Designing a minibinder for ribosome maturation factor RimM

The target, RimM from Bacteroidota: MLILEGAKAGRISKPYGLRGEVNTILEPQAGNNIEPDNPLFIDIDGQRVPFFVEEVELVSSEQAIIKFEFVDTLEAARVVSGCDIYFDMRHQPDPSDSGNEMANLIGYTASDKASGLLGKISDYLPHPMNPVFVIQFEAKELIVPAVRDFIDHINPKEKSIQFILPEGLTSL

The starting binder, a helical protein of 73 residues: SKQYMIALNITKWMLRKGYITEEDEALLMKFFEDYDAAGGDVEEALAKVPPEDLPRIYSLLALYQYVKRRFRQ

Modelled complex:
Amino acid sequence: MLILEGAKAGRISKPYGLRGEVNTILEPQAGNNIEPDNPLFIDIDGQRVPFFVEEVELVSSEQAIIKFEFVDTLEAARVVSGCDIYFDMRHQPDPSDSGNEMANLIGYTASDKASGLLGKISDYLPHPMNPVFVIQFEAKELIVPAVRDFIDHINPKEKSIQFILPEGLTSL
Amino acid sequence: SKQYMIALNITKWMLRKGYITEEDEALLMKFFEDYDAAGGDVEEALAKVPPEDLPRIYSLLALYQYVKRRFRQ
Repeated sequence: MLILEGAKAGRISKPYGLRGEVNTILEPQAGNNIEPDNPLFIDIDGQRVPFFVEEVELVSSEQAIIKFEFVDTLEAARVVSGCDIYFDMRHQPDPSDSGNEMANLIGYTASDKASGLLGKISDYLPHPMNPVFVIQFEAKELIVPAVRDFIDHINPKEKSIQFILPEGLTSL
Repeated sequence: SKQYMIALNITKWMLRKGYITEEDEALLMKFFEDYDAAGGDVEEALAKVPPEDLPRIYSLLALYQYVKRRFRQ
């Protein structure tokens, strides 16, 4: 087993009421670190998904009633019931670490490891936290996040770049 | 649905981390609302996106999938 990352806060036991609140069973002293407007990470199907706390009511040292943002109905509360909750994610996404280097890729031929040829990079939009490439193929444009995790490799000699794009981009 | 709650929360987190703007958040949340209302029919949800917004929506969805994948245990 890998060493656990992110301290466990507890577990959602069951819905409380009809408007989306949930009962939670807390690890010792965990309640002291649960604050409104901060996220807890609910483990849903192996993913620690951030859910922002709207309100917390400490019932005891081991129990709290929590209202999470976007969990607004009994049905929604049932969906998250039984899930473990954590204070941290295991690994934080890297938003972007290059502006100048990415601009130099304009003109490169872009391909995706799974999908093949995407086209030619025609523009780089250096939005501080959402940088993107514009890729032209014939009369179509494709917008690809300019983040290092989506780049398999860059070949400056051949002026080519290969991406590893998420399934959602190619299916949506 | 479960997918819808996950999508909304990750979108909010992306805003809080500065990965997207408030305008991007609104666009992405509207798409997820339409996607959920369509029972998960991507083509139906995309059909409701104005054509001028489609390139941005694709970029936001790619970023969303990247972020969502990084939450895996």

The binder's helix 1 lies against a largely hydrophobic face of the target that includes Ile44, Val49, Pro50, Phe51, Phe52, Phe70 and Val79, bordered by the acidic Asp37, Asp45 and Glu69. Helix 4 and the tail reach the target's Gly46 to Pro50, Pro93 and Asp149. Every complex here is a model, and every binding outcome is computed from such models, not measured. Mutations are always in the binder, and each mutant is compared with the working design, the best so far.

1. Would K2W with W13L be predicted to help or hurt? In helix 1, Lys2 rests on the target's Ile44 and Val79 and forms a salt bridge with Asp45, while Trp13 covers Pro50, Phe52 and Pro93. They hurt badly, and the model cannot place the binder reliably. Losing a charge pair and a broad aromatic surface together may be too much, though the two effects cannot be separated.

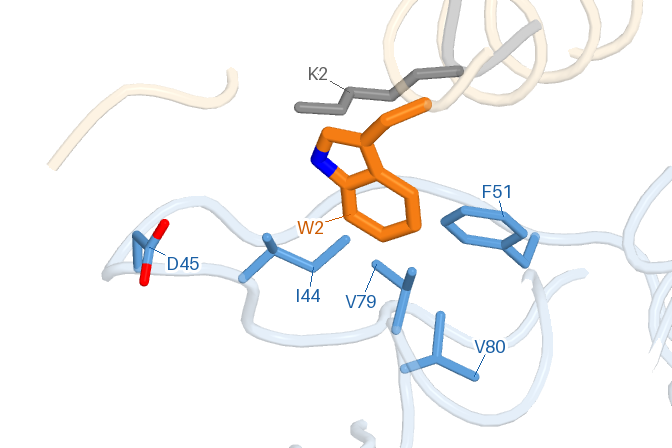
K2W beside the target's Ile44, Asp45 and Val79, with the old side chain gray, the new one orange and target residues blue. Here and below, any dashes link polar atoms that lie close in one sampled model; a bond that most other predictions lack is treated as absent in the text.

2. Does R70K sacrifice predicted binding strength? Arg70, in helix 4, lies on the target's Pro93 and pairs with Asp149. No, strength is about the same. Lysine keeps the Pro93 contact without the salt bridge, suggesting that this pairing adds little. The working design keeps arginine.

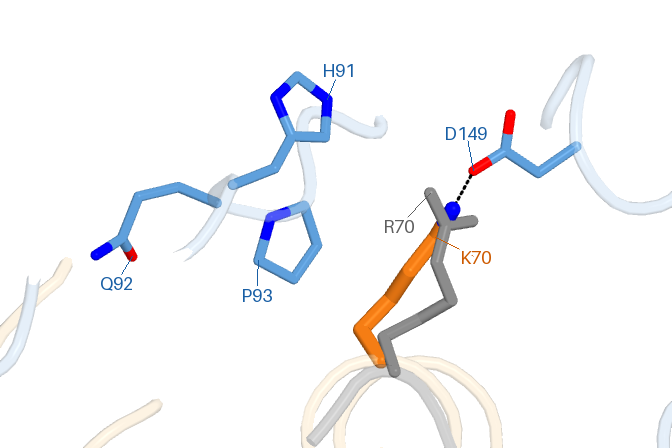
R70K with the target's Pro93 and Asp149.

3. Does Q65V disrupt the modeled association? Gln65, in helix 4, touches the target's Pro166 and Gly168. No, association is essentially unaffected. Valine meets the target's Phe150 instead, apparently an even trade, and is not adopted.

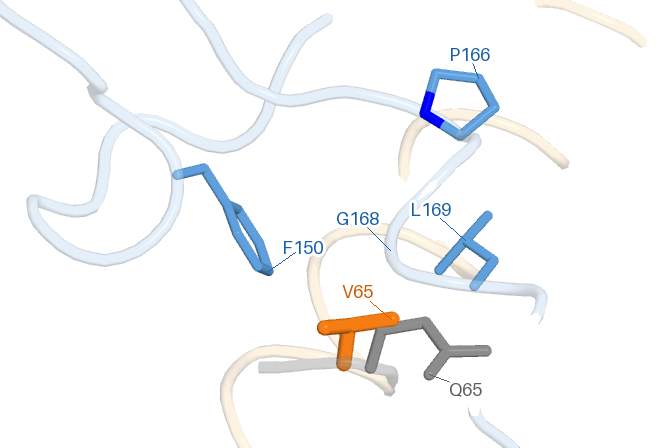
Q65V with the target's Phe150, Pro166 and Gly168.

4. Ala62, in helix 4, sits against the target's Pro145. If the binder carried A62E, would its predicted binding get stronger? Yes, much stronger. The binder shifts, and Glu62 hydrogen-bonds to the target's Tyr124 and touches Pro126. The binder's Leu63 gains the target's Pro95, while its Tyr66 leaves Asp149. A longer side chain that accepts hydrogen bonds probably favors this new seating. A62E joins the working design.

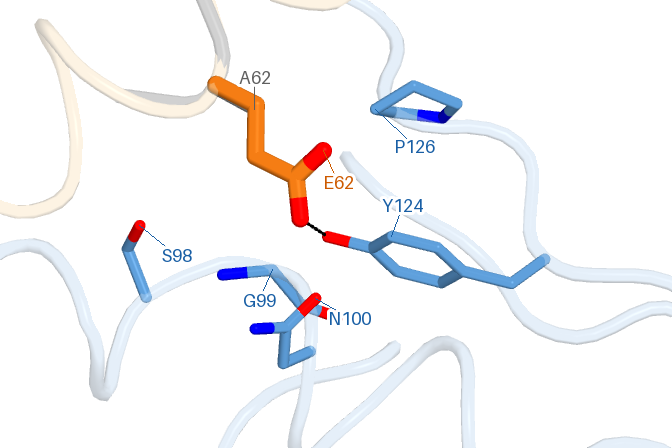
A62E with the target's Tyr124 and Pro126.

5. Say we engineered in M5A and K68E. Met5, in helix 1, contacts the target's Phe51, Ala76 and Val79, and Lys68, in helix 4, lies against Gln47 with a backbone hydrogen bond. Predicted gain, loss, or no real change? A large loss. Ala5 only grazes Phe51, while Glu68 keeps its hold on Gln47 and adds a hydrogen bond. The emptied hydrophobic patch is the likelier cause, although the charge reversal could contribute.

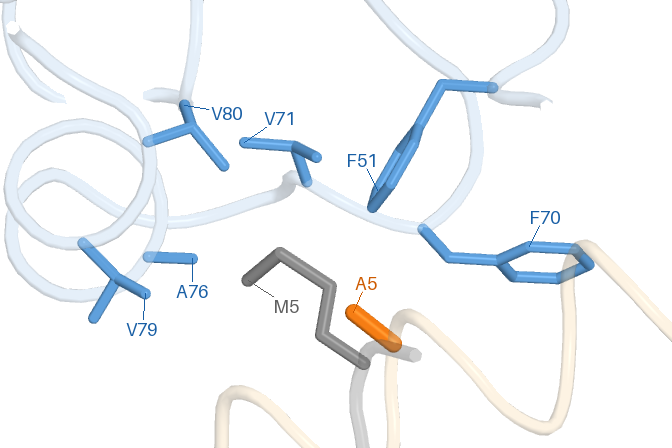
M5A with the target's Phe51, Ala76 and Val79.

6. Would W13M with R72T be expected to help or hurt? Trp13 now spans the target's Pro50, Phe52, Gln92 and Pro93, and Arg72, in the tail, just brushes Gly46 and Gln47. They hurt considerably. Met13 reaches only Pro50 and Phe52, Thr72 settles on Arg48 and Val49, and the shifted binder loses several contacts with Pro95. Methionine may be too narrow to replace the indole ring, but neither mutation is tested alone.

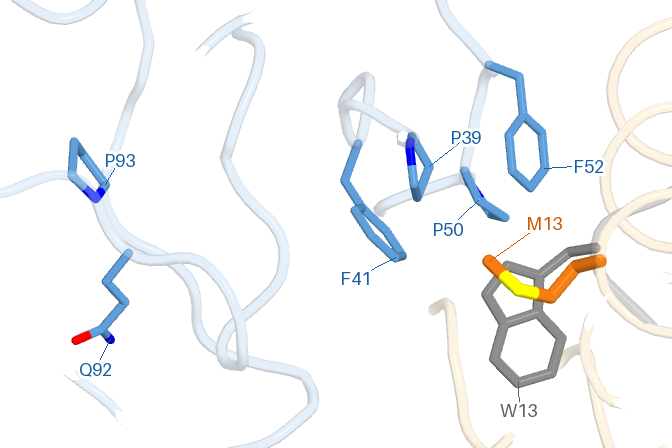
W13M with the target's Pro50, Phe52, Gln92 and Pro93.

7. Do N9Y and R69E sacrifice predicted strength? Asn9, in helix 1, touches the target's Phe51 and Phe70, and Arg69, in helix 4, sits near the like charge of the target's Arg148. Yes, strength is sacrificed. Tyr9 adds Val49 and a hydrogen bond to the Phe70 backbone, and the binder's Glu69 bonds to the Arg148 backbone. However, the binder's Ile6, Leu8 and Lys12 each lose a hydrophobic partner, so tyrosine may be crowding helix 1.

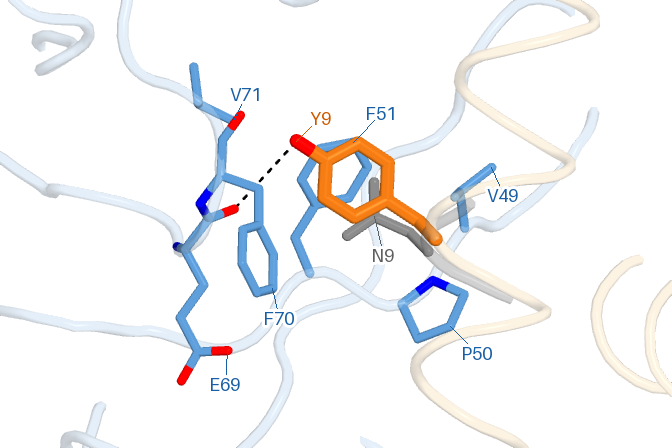
N9Y with the target's Val49, Phe51 and Phe70.

8. Does I6Y disrupt the modeled association? Ile6, in helix 1, nestles against the target's Ile44 and Val49. Yes, association is severely disrupted. Tyrosine touches the same pair, so the contacts alone do not explain the loss. This aliphatic spot may need isoleucine's particular shape.

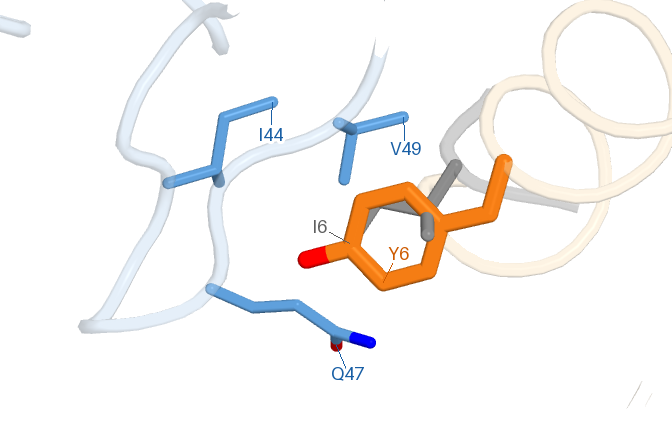
I6Y with the target's Ile44 and Val49.

9. Gln73, the binder's last residue, rests on the target's Arg48 and makes a backbone-to-backbone hydrogen bond with Gly46. With Q73K, would predicted binding get stronger? No, it would weaken sharply. Lysine gives up both contacts and merely skims the target's Arg90 as the binder shifts. A positive charge near Arg48 plausibly unseats the tail.

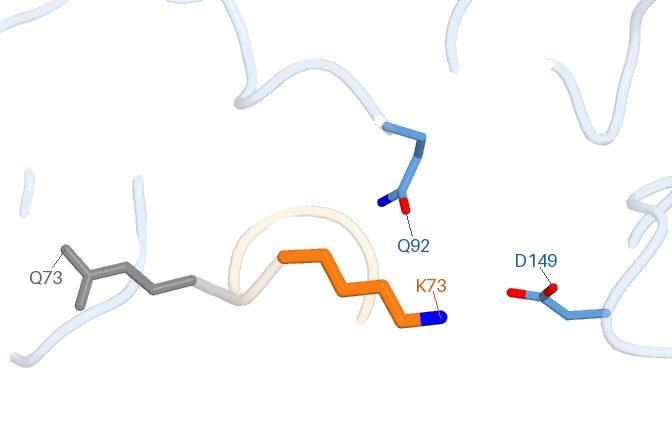
Q73K with the target's Gln92 and Asp149.

10. Say we introduced I6W and F71H. Ile6 contacts the target's Ile44 and Val49, while Phe71, in helix 4, contacts Phe41, Pro50 and Pro93 and pairs its backbone with that of Arg48. Predicted gain, loss, or no real change? A large loss, with no dependable docking arrangement. Tryptophan may misfit as tyrosine seems to, and histidine brings polarity to a nonpolar patch, so either could be responsible.

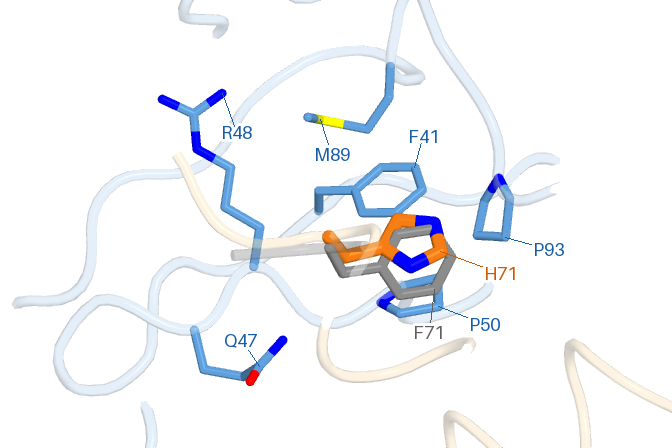
F71H, overlaid on the earlier pose, with the target's Phe41, Arg48, Pro50 and Pro93.

11. Would I10K with Y19L help or hurt in the model? Ile10, in helix 1, lightly touches the target's Val49 and Pro50, and Tyr19, in the following loop, lies on Pro95. They hurt greatly. Lys10 hydrogen-bonds to Gln47, but Leu19 leaves Pro95 and the binder moves, pulling its Trp13 off Pro93. Aromatic rings stack well on proline, so losing tyrosine may matter, as may placing a charge beside hydrophobic residues.

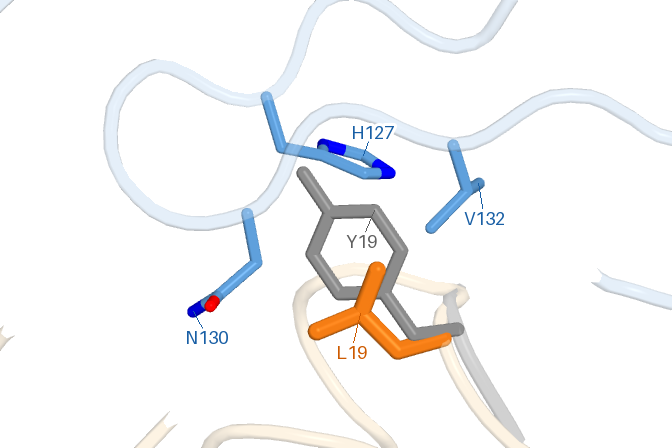
Y19L with the target's His127, Asn130 and Val132.

12. Do K2F and Y58R sacrifice expected strength? Lys2 contacts the target's Ile44, Val79 and Asp45, and Tyr58, in helix 4, rests on Pro128. Yes, a great deal. Phe2 keeps the hydrophobic contacts but cannot form the salt bridge, and Arg58 finds no lasting partner. The binder shifts and loses contacts with Pro93 and Pro95. Both mutants that replace Lys2 fare poorly, hinting that its charge matters, but each carries a second mutation.

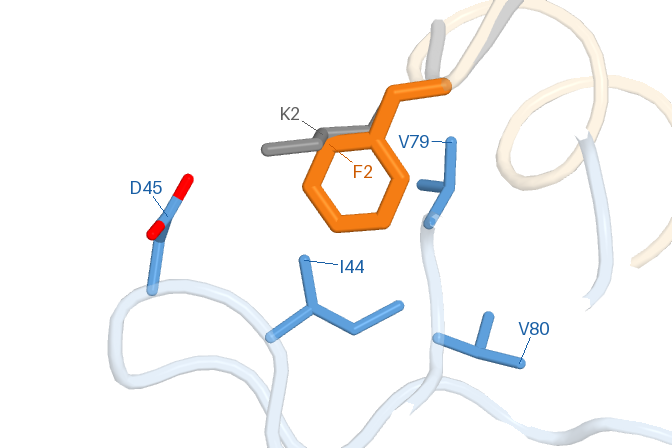
K2F with the target's Ile44, Asp45 and Val79.

13. Do L63A and F71H disrupt the modeled association? In helix 4, Leu63 touches the target's Pro95, and Phe71 touches Phe41, Pro50 and Pro93. Yes, association is disrupted. Ala63 loses the target, and His71 keeps Phe41 and the backbone bond to Arg48 but leaves both prolines as the binder shifts. Reduced hydrophobic cover of the prolines is a likely reason, with both mutations implicated.

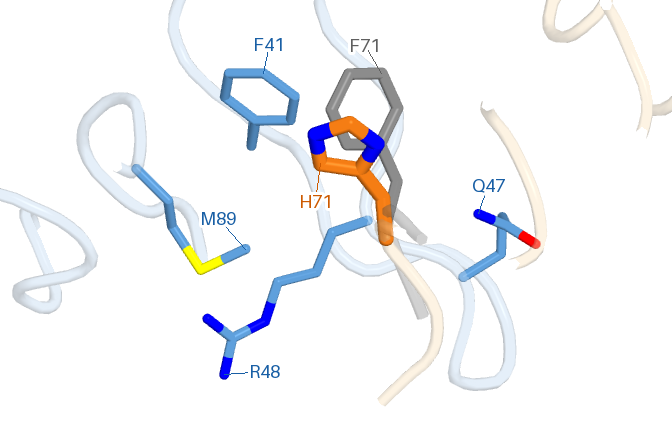
F71H with the target's Phe41, Gln47 and Arg48.

14. If the binder carried I6V, trimming one carbon from the residue against the target's Ile44 and Val49, would predicted binding get stronger? No, it would be far weaker. Valine retains both partners, so the contacts do not account for the drop. With a smaller and a larger residue each losing on its own, a close fit to isoleucine seems likely.

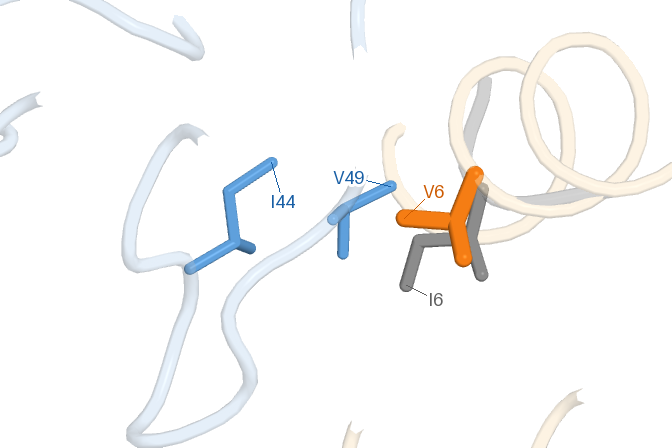
I6V with the target's Ile44 and Val49.

15. Say we made N9A and K68Q. Asn9 touches the target's Phe51 and Phe70, and Lys68 lies against Gln47. Predicted gain, loss, or no real change? A gain. Ala9 keeps Phe51, Gln68 keeps the backbone hydrogen bond to Gln47, and the binder's Met5 now reaches the target's Phe70 and Val71, although helix 4 loses some proline contacts. A small nonpolar residue may let helix 1 settle better, consistent with the tyrosine mutant, but neither mutation can take sole credit. Both enter the working design.

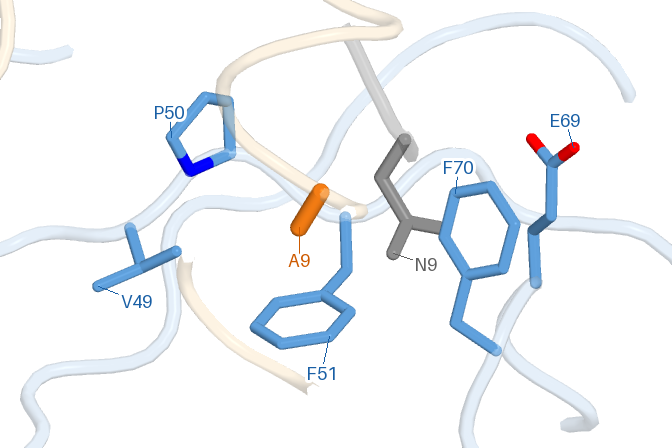
N9A with the target's Phe51 and Phe70.

16. Would S59Y with R70M be predicted to help or hurt? In helix 4, Ser59 has no consistent partner and Arg70 lies on the target's Pro93. Neither, really. The binder shifts, Tyr59 meets the target's Leu172, and Met70 brushes Phe150. As with R70K, position 70 looks tolerant, though the two mutations could offset each other. Neither is kept.

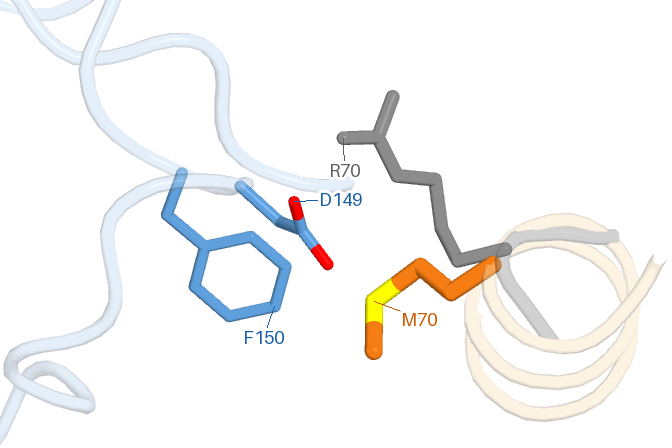
R70M with the target's Asp149 and Phe150.

17. Do K17R and F71M sacrifice predicted strength? Lys17, in helix 1, makes no stable contact, while Phe71 now touches the target's Gln47, Arg48, Pro50 and Met89. No, strength improves. Arg17 hydrogen-bonds to the target's Gln92, and Met71 keeps Pro50, Met89 and the backbone bond to Arg48. The binder's Arg16 also gains a salt bridge with Asp37, and its Phe31 and Phe32 reach Met129. Arginine's reach and methionine's flexible, nonpolar chain may both contribute. Both are carried forward.

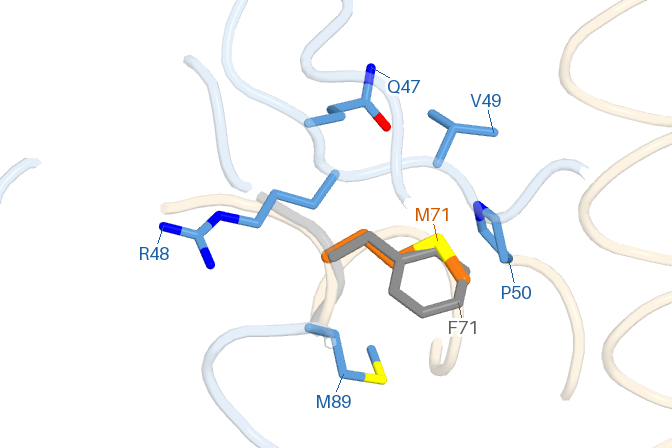
F71M with the target's Arg48, Pro50 and Met89.

The best design combines N9A, K17R, A62E, K68Q and F71M. Its interface is modeled with confidence, and it is predicted to bind far better than the starting binder.

Its sequence: SKQYMIALAITKWMLRRGYITEEDEALLMKFFEDYDAAGGDVEEALAKVPPEDLPRIYSLLELYQYVQRRMRQ

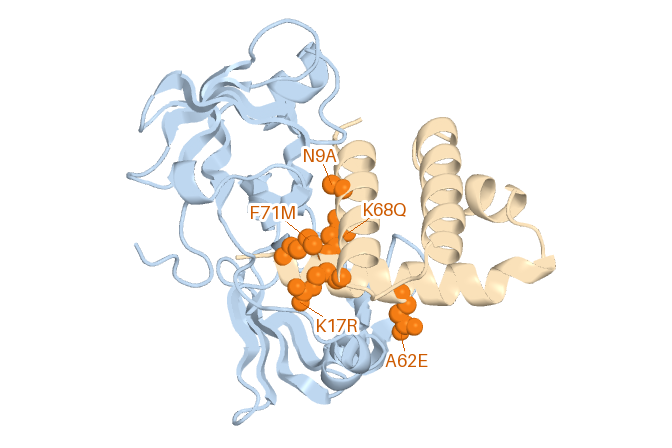
The final complex, with the target pale blue, the binder pale orange and side chains that differ from the start shown as orange spheres.

The predictions favor a binder whose helix 1 closely fits the target's hydrophobic face. The firmest preference is isoleucine at position 6, against the target's Ile44 and Val49. Paired mutations suggest keeping methionine at 5 near Phe51 and Val79, a small residue at 9, and tryptophan at 13 across Pro50, Phe52 and Pro93. Along the edges, the binder's Lys2, Lys12 and Arg16 meet the target's Asp45, Glu69 and Asp37, and its Arg17 reaches Gln92.

Elsewhere on the binder, the predictions favor glutamate at 62, which brings a large gain alone even though its Tyr124 bond is absent from the final model. They also favor keeping Tyr19, Tyr58 and Leu63 against the target's prolines, glutamine at 68 beside Gln47, a nonpolar residue at 71 over Pro50, and glutamine at 73 with its backbone bonded to Gly46. Positions 65 and 70 tolerate the substitutions tried. The changes to avoid are resizing Ile6, putting lysine at 73 and, less certainly, removing the charge at 2, shrinking 5 or 13, enlarging 9 or placing histidine at 71.